A nanobody against an archaeal molybdopterin synthase sulfur carrier subunit

The target was the molybdopterin synthase sulfur carrier subunit of an unclassified member of the Euryarchaeota, with this sequence: MNDAGGVKITLLAFGPLAETLNWKRNELTVPHSTKIDAVLRILEIDEWKSQGLLVAINGLRCGFEAELGQGDELALLPPVSGG

The starting binder was this 126-residue nanobody, numbered sequentially along the chain: QVQLVESGGGLVQPGGSLRLSCAASGSTATVNIMGWYRQAPGKQRELVAHIHILGRTKYADSVKGRFTISRDNAKNTVYLQMNSLKPEDTAVYYCNENALVSVGPGGTSSKEVDSWGQGTQVTVSS

Co-folded model of the target and the binder:
Amino acid sequence: MNDAGGVKITLLAFGPLAETLNWKRNELTVPHSTKIDAVLRILEIDEWKSQGLLVAINGLRCGFEAELGQGDELALLPPVSGG
Amino acid sequence: QVQLVESGGGLVQPGGSLRLSCAASGSTATVNIMGWYRQAPGKQRELVAHIHILGRTKYADSVKGRFTISRDNAKNTVYLQMNSLKPEDTAVYYCNENALVSVGPGGTSSKEVDSWGQGTQVTVSS
């Protein structure tokens, strides 16, 4: 199959965000050069940004404008108390 | 590029049911939100329900408990089961897809694309 128009990423959700989503780990294929912010919008979790959401690719904190690549693990880290 | 084809509308008595379908033909999107908006004469288009690729749903307050949205990702098709229909549900129902798609030479970038169907009439009347 020659549909190399996308990259496969792993989504990791934590704390109250994982509870809201009803999953802690999921997979998604997104177009090349997709920014984290676009994923948050399509999954309807971009409102968490104003609540202090942080993100990391492969364990390294980054901005929402960072682009996703093949095999990336995108961690979605909401503020939590005791967490 | 993508064509959204609705079906399932029609005339039904109050209290009846209809099931709407919308197939996204020609779509290569692997991440999207699909759903239904409606517009009654003289009114603004309003969200009815939508569901994203990972299965999370959202409903307008006026339809909660009566309408159920679901999707078949293998067919790239979304369904709206409408039960306990009321005259105020009368409207044209539009299928919508918001998707991330590849753009540019060789698919080297992406953008969000918003697509709409032609609409299907739902009329609830005795």

The site on the target combined a strand from Asn26 to Val30, a loop from Pro31 to Thr34, and a helical surface bearing Ala38, Arg41, Ile42 and Leu43, with Trp23 and Glu44 in neighboring loops. The binder's CDR1 lay against the strand and Ile42, its CDR2 stretched from Trp23 to Glu44, and its CDR3 covered the Pro31 loop and the helix.

Every structure and binding outcome here came from computation, with no experiment behind it. Each mutant was built on the best design up to that point, the incumbent, and compared with it.

Mutant 1. Leucine in place of Ser102, with tryptophan in place of Ser110, had the predicted consequence of greatly weakened binding. These CDR3 serines had made hydrogen bonds to the target's Gly5 backbone and Thr34, respectively. No reliable pose emerged, so lost hydroxyls and added bulk were only possible explanations, and neither mutation could be singled out.

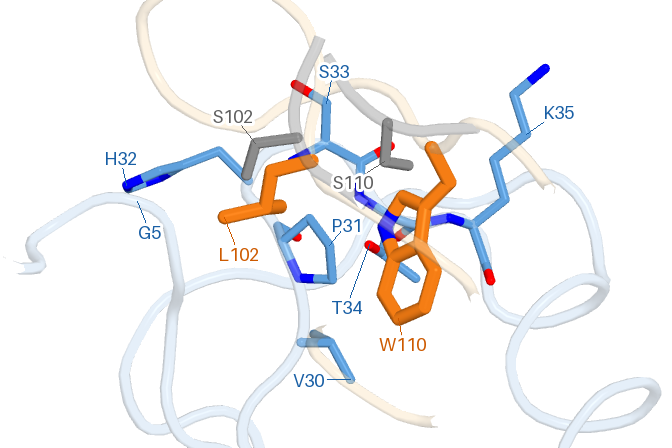
Leucine 102 and tryptophan 110 laid onto the earlier pose near target Gly5 and Val30 to Lys35, with old side chains gray, new ones orange and target residues blue. Each close-up shows one of several predicted models, with close polar atoms joined by dashes; only those that persist from model to model count as bonds in the text.

Mutant 2. Against the target, valine in place of Leu54 made for a much worse predicted binder. In CDR2, the leucine had rested on the target's Trp23, Asn26, Leu28 and Leu43. The mutant could not be placed with confidence, but valine was plausibly too short to span this largely hydrophobic patch.

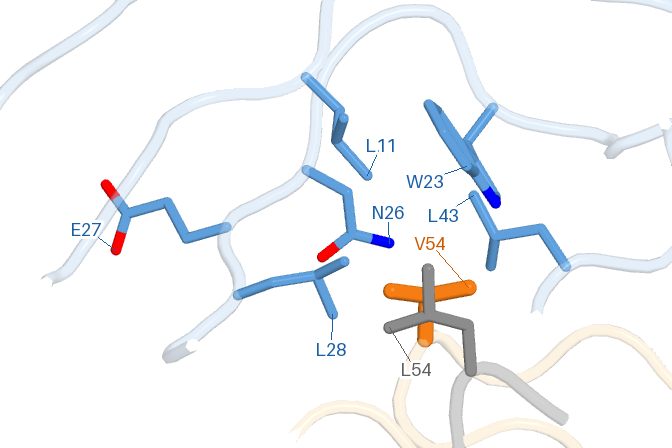
Valine in place of Leu54, near target Trp23, Asn26, Leu28 and Leu43.

Mutant 3. Methionine in place of Val31, with valine in place of Leu100, was predicted to strongly disfavor complex formation. Val31 had touched the target's Leu28, Val30 and Ile42, and Leu100 had touched Pro31, Ala38 and Ile42. Lengthening one side chain and shortening the other may have spoiled the fit around Ile42, though the pose was too uncertain to tell.

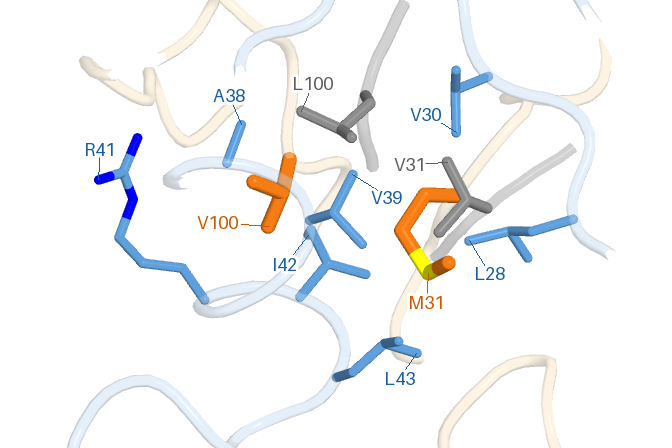
Methionine 31 and valine 100 laid onto the earlier pose near target Leu28, Val30, Ala38 and Ile42.

Mutant 4. Phenylalanine in place of Leu54, with isoleucine in place of Leu100, was computed against the incumbent and came out positive for binding. The ring kept leucine's partners and also reached the target's Leu11, while the isoleucine added Thr34 and Val39. Elsewhere, the binder's Arg56 gained a hydrogen bond to the Leu43 backbone and Ser102 lost its bond to Gly5. Fuller hydrophobic packing probably helped, at either position or both, and this became the incumbent.

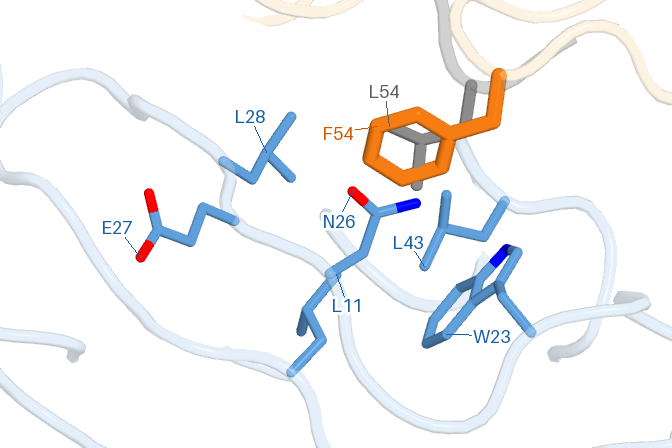
Phenylalanine in place of Leu54, near target Leu11, Trp23, Leu28 and Leu43.

Mutant 5. With alanine in place of Val31, the modelled association with the target was far weaker than the incumbent's. The valine had leaned on the target's Leu28 and Ile42. No dependable pose was found, and the inference was that this particular arrangement of loops needed the packing that valine supplied.

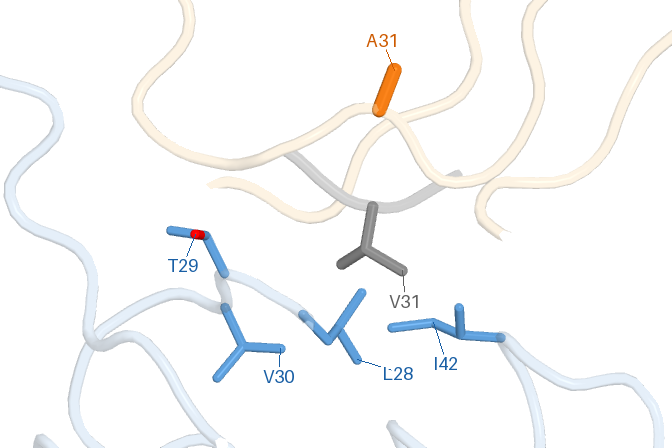
Alanine in place of Val31, near target Leu28, Val30 and Ile42.

Mutant 6. The predicted consequence of isoleucine in place of Thr108 was sharply weakened binding. This CDR3 threonine had bonded to the target's Ser33 through its backbone, which isoleucine could also have done. The mutant's placement was uncertain, and the contacts did not explain the loss.

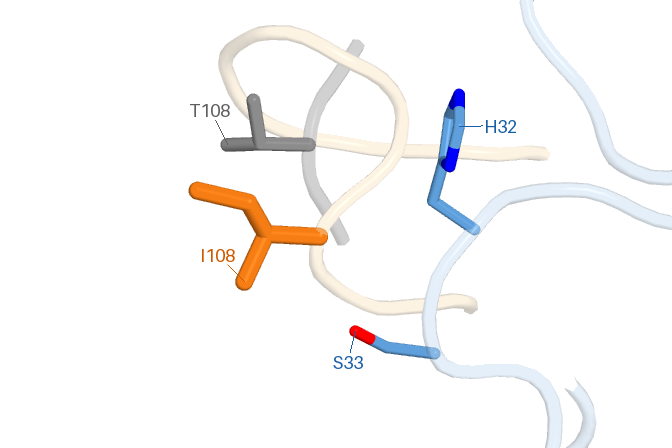
Isoleucine in place of Thr108, laid onto the earlier pose near target His32 and Ser33.

Mutant 7. Asparagine in place of His52 made for a better predicted binder. The CDR2 histidine had pressed against the target's Leu43, whereas asparagine only grazed Ile42 and Leu43, and the Arg56 bond to Leu43 disappeared. The contacts did not account for the gain, although a compact amide may have fitted more easily than a ring. This mutant took over as incumbent.

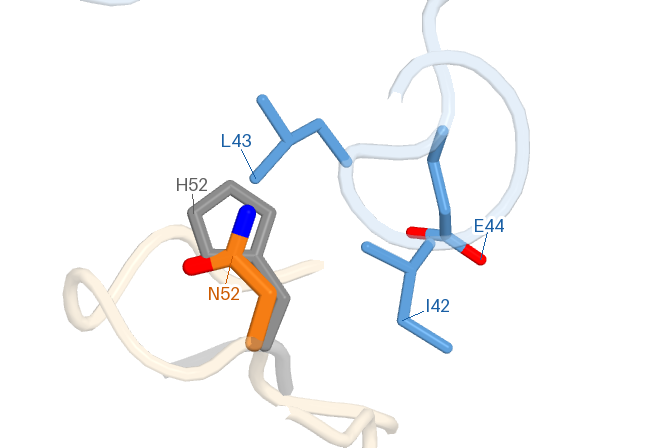
Asparagine in place of His52, near target Ile42, Leu43 and Glu44.

Mutant 8. Leucine in place of Phe54, with asparagine in place of Ser110, likely left complex formation about unaffected in the model. Leucine gave up the target's Leu11 and Leu28. Asparagine traded serine's bond to Thr34 for bonds to the His32 and Ser33 backbone. The changes may have offset each other, or each may have mattered little. The incumbent stayed.

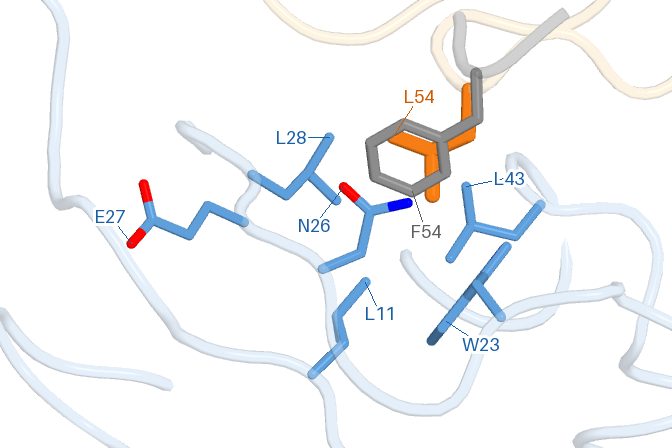
Leucine in place of Phe54, near target Leu11, Trp23, Leu28 and Leu43.

Mutant 9. For arginine in place of Asn52, with tyrosine in place of Asn98, the computed outcome was strongly negative for binding. Yet the contacts looked attractive. Arginine formed a salt bridge with the target's Glu44, and the CDR3 tyrosine kept asparagine's contact with Ile42 while adding a hydrogen bond to Arg41. Accommodating the long, charged arginine may have cost more than the bridge repaid, but this pair could not settle that.

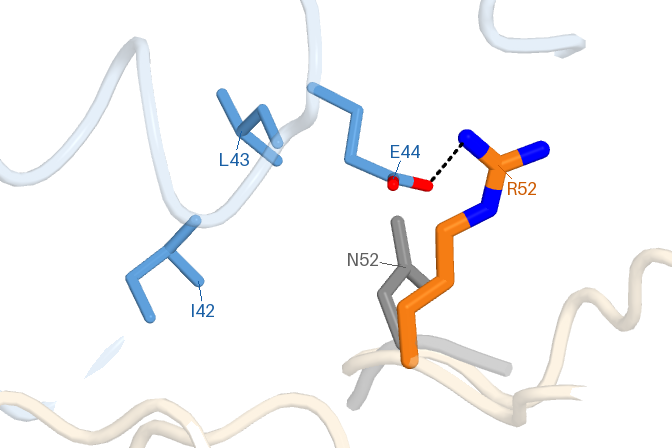
Arginine in place of Asn52, near target Ile42, Leu43 and Glu44.

Mutant 10. With phenylalanine in place of His50 and histidine in place of Ser110, the predicted hold on the target was much weaker. His50 had hydrogen-bonded to the target's Glu44, and phenylalanine, with no polar group to offer, hardly met it. Histidine 110 spread along the loop to Lys35, exchanging the Thr34 bond for one to the Ser33 backbone. Depriving the carboxylate of a partner was a plausible cause, though not an isolated one.

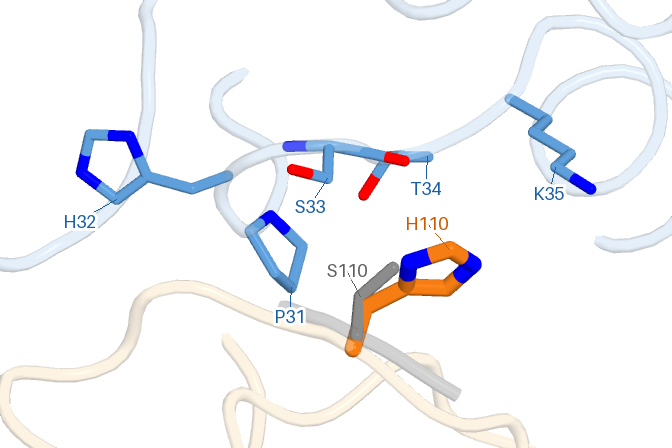
Histidine in place of Ser110, beside target Pro31 to Lys35.

Mutant 11. Aspartate in place of Thr108, with tyrosine in place of Glu112, had the computed consequence of greatly weakened binding. Aspartate preserved the backbone bond to the target's Ser33. In CDR3, Glu112 had formed a salt bridge with Arg41, whereas tyrosine merely lay against Arg41 and Ile42. The lost charge pairing was the more visible suspect, although position 108 had already proved sensitive.

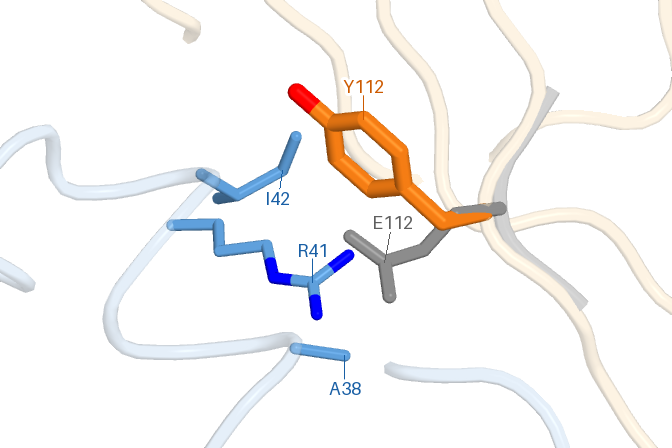
Tyrosine in place of Glu112, near target Ala38, Arg41 and Ile42.

Mutant 12. Leucine in place of Val31, with tryptophan in place of Glu112, made for a far worse predicted binder. Leucine added contacts with the target's Val30 and Pro31, and tryptophan covered Ala38, Arg41 and Ile42. However, the salt bridge was gone again, and the binder's Phe54 lost Leu11 and Trp23. Extra bulk apparently shifted the fit without making up for the missing charge.

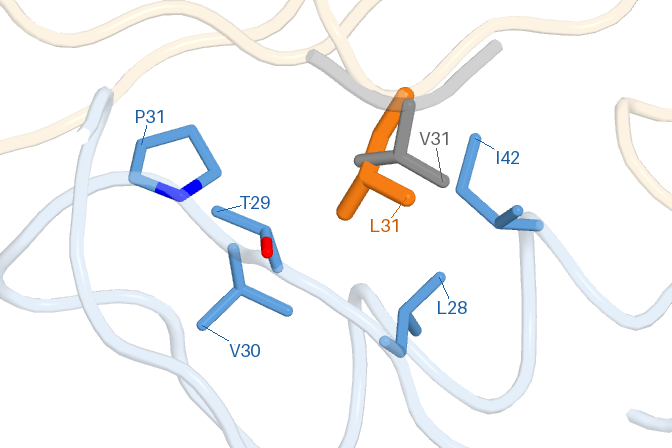
Leucine in place of Val31, near target Leu28, Val30, Pro31 and Ile42.

Mutant 13. Alanine in place of Val31, with leucine in place of Phe54, likely favored complex formation in the model. Alanine kept the target's Leu28 but left Ile42, leucine released Leu11 and Leu28, and the binder's Asn52 gained a hydrogen bond to the Ile42 backbone. The same alanine had fared badly alongside Phe54 and His52, so its effect seemed to depend on CDR2. Perhaps the smaller side chains let the loops settle together. This became the incumbent.

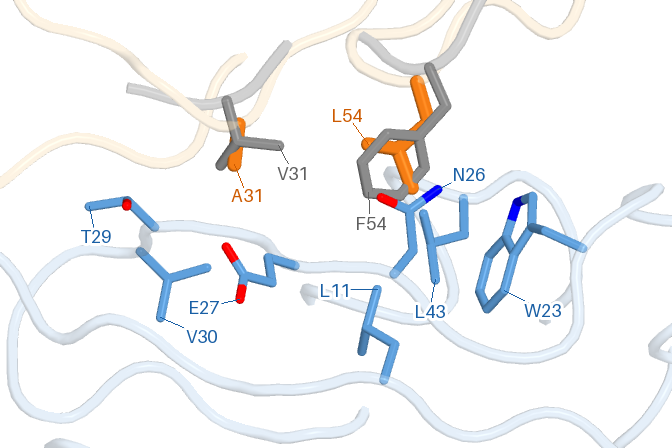
Alanine 31 and leucine 54, near target Trp23, Asn26, Thr29, Val30 and Leu43.

Mutant 14. Serine in place of Thr30, with threonine in place of Asn52, was computed to be strongly negative for binding. Serine kept the hydrogen bond to the target's Thr29 backbone but lost threonine's packing against that residue. Threonine 52 touched Leu43 and Glu44 without asparagine's bonds to Glu44 and the Ile42 backbone. Either loss could have been responsible.

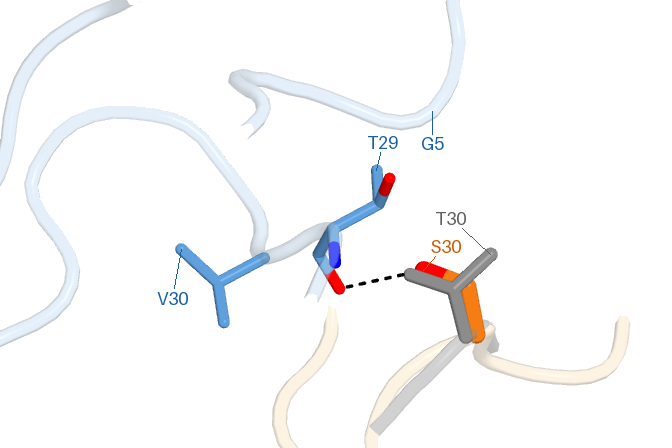
Serine in place of Thr30, near target Gly5, Thr29 and Val30.

Mutant 15. With asparagine in place of Ser110, the modelled association was about as strong as the incumbent's. Serine had by now only been touching the target's Pro31. Asparagine kept that contact and bonded to the His32 and Ser33 backbone, while the binder's Asn52 lost its bond to Ile42. Gain and loss may have balanced, and the mutation was not kept.

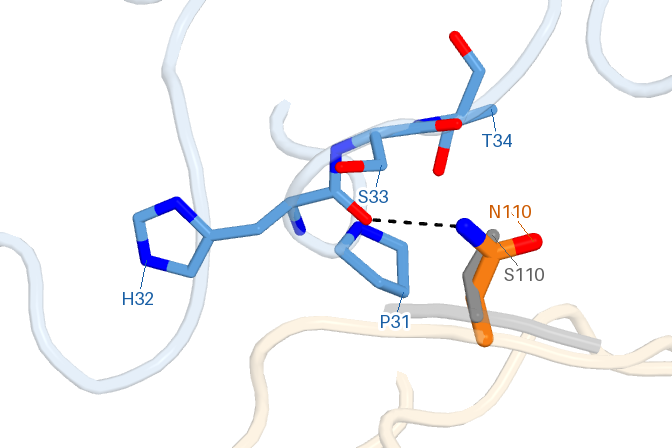
Asparagine in place of Ser110, beside target Pro31 to Thr34.

Mutant 16. Tyrosine in place of Asn98, with asparagine in place of Ser110, had the predicted consequence of strengthened binding. Asn98 had only brushed the target's Ile42, but the ring settled against it, as did the binder's Ala31. Asn110 again bonded to the loop backbone. Since Asn110 alone had changed little, the gain pointed to tyrosine covering Ile42, possibly with its help. That also cast more suspicion on the arginine in mutant 9. Both mutations entered the incumbent.

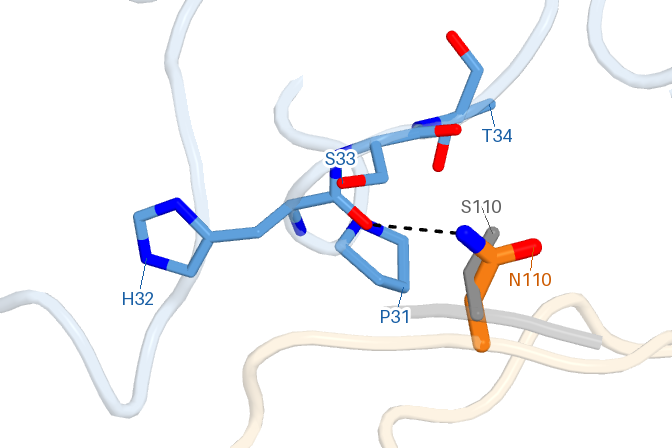
Asparagine in place of Ser110, with target Pro31, His32, Ser33 and Thr34.

Mutant 17. Tyrosine in place of Leu54, with valine in place of Ile100, made for a much worse predicted binder. Tyrosine gained the target's Leu28 and a bond to the Glu27 backbone but left Trp23. The shorter valine no longer reached Ala38 or Ile42. The binder's Asn52, Arg56 and Thr108 also lost hydrogen bonds, suggesting a wider shift that either mutation could have caused.

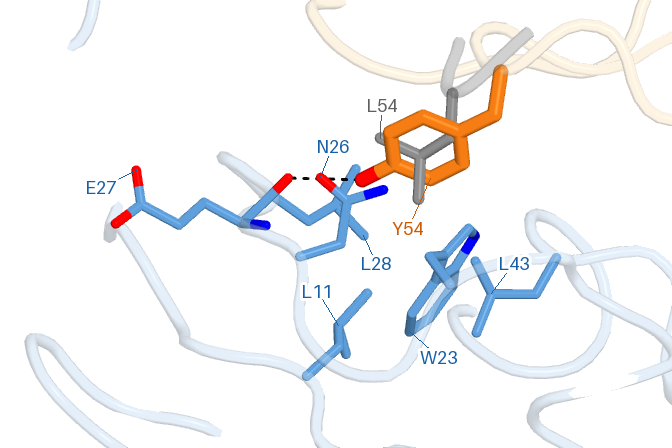
Tyrosine in place of Leu54, near target Trp23, Asn26, Glu27, Leu28 and Leu43.

The best design overall was mutant 16, which had a confidently modelled interface and was predicted to bind far better than the start. It carried Ala31, Asn52, Tyr98, Ile100 and Asn110, with position 54 back at leucine: QVQLVESGGGLVQPGGSLRLSCAASGSTATANIMGWYRQAPGKQRELVAHINILGRTKYADSVKGRFTISRDNAKNTVYLQMNSLKPEDTAVYYCNEYAIVSVGPGGTSNKEVDSWGQGTQVTVSS

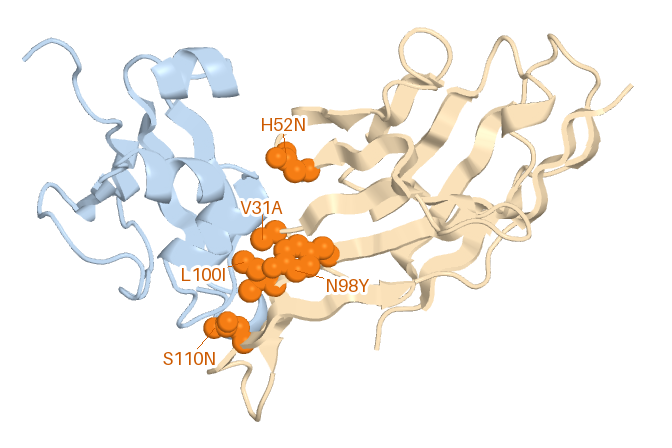
The whole final complex, with the target pale blue, the binder pale orange and side chains that differ from the start as orange spheres.

Taken together, the predictions favored a close hydrophobic fit around the target's Ile42, supplied by the binder's Ala31, Ile33, Tyr98 and Ile100, with Ile100 also reaching Pro31 and Ala38. Alanine at 31 succeeded only in company with Asn52 and Leu54. The patch at the target's Trp23 and Leu43 accepted leucine or phenylalanine at binder position 54.

Around that core, they favored matched polar partners. The binder's His50 and a compact Asn52 served the target's Glu44, Arg56 bonded to the nearby backbone, and an acidic Glu112 faced Arg41. Thr30 held the strand at Thr29, while Thr108 and a small polar residue at 110 lined the Pro31 loop.

The clearest changes to avoid were valine at 54 and isoleucine at 108. On the weaker evidence of paired mutations, the predictions also disfavored valine at 100, long side chains at 31, arginine or threonine at 52, and aromatic replacements at 50, 110 or 112. Additional contacts alone did not ensure better predicted binding, particularly when they came at the expense of a charged target residue's partner.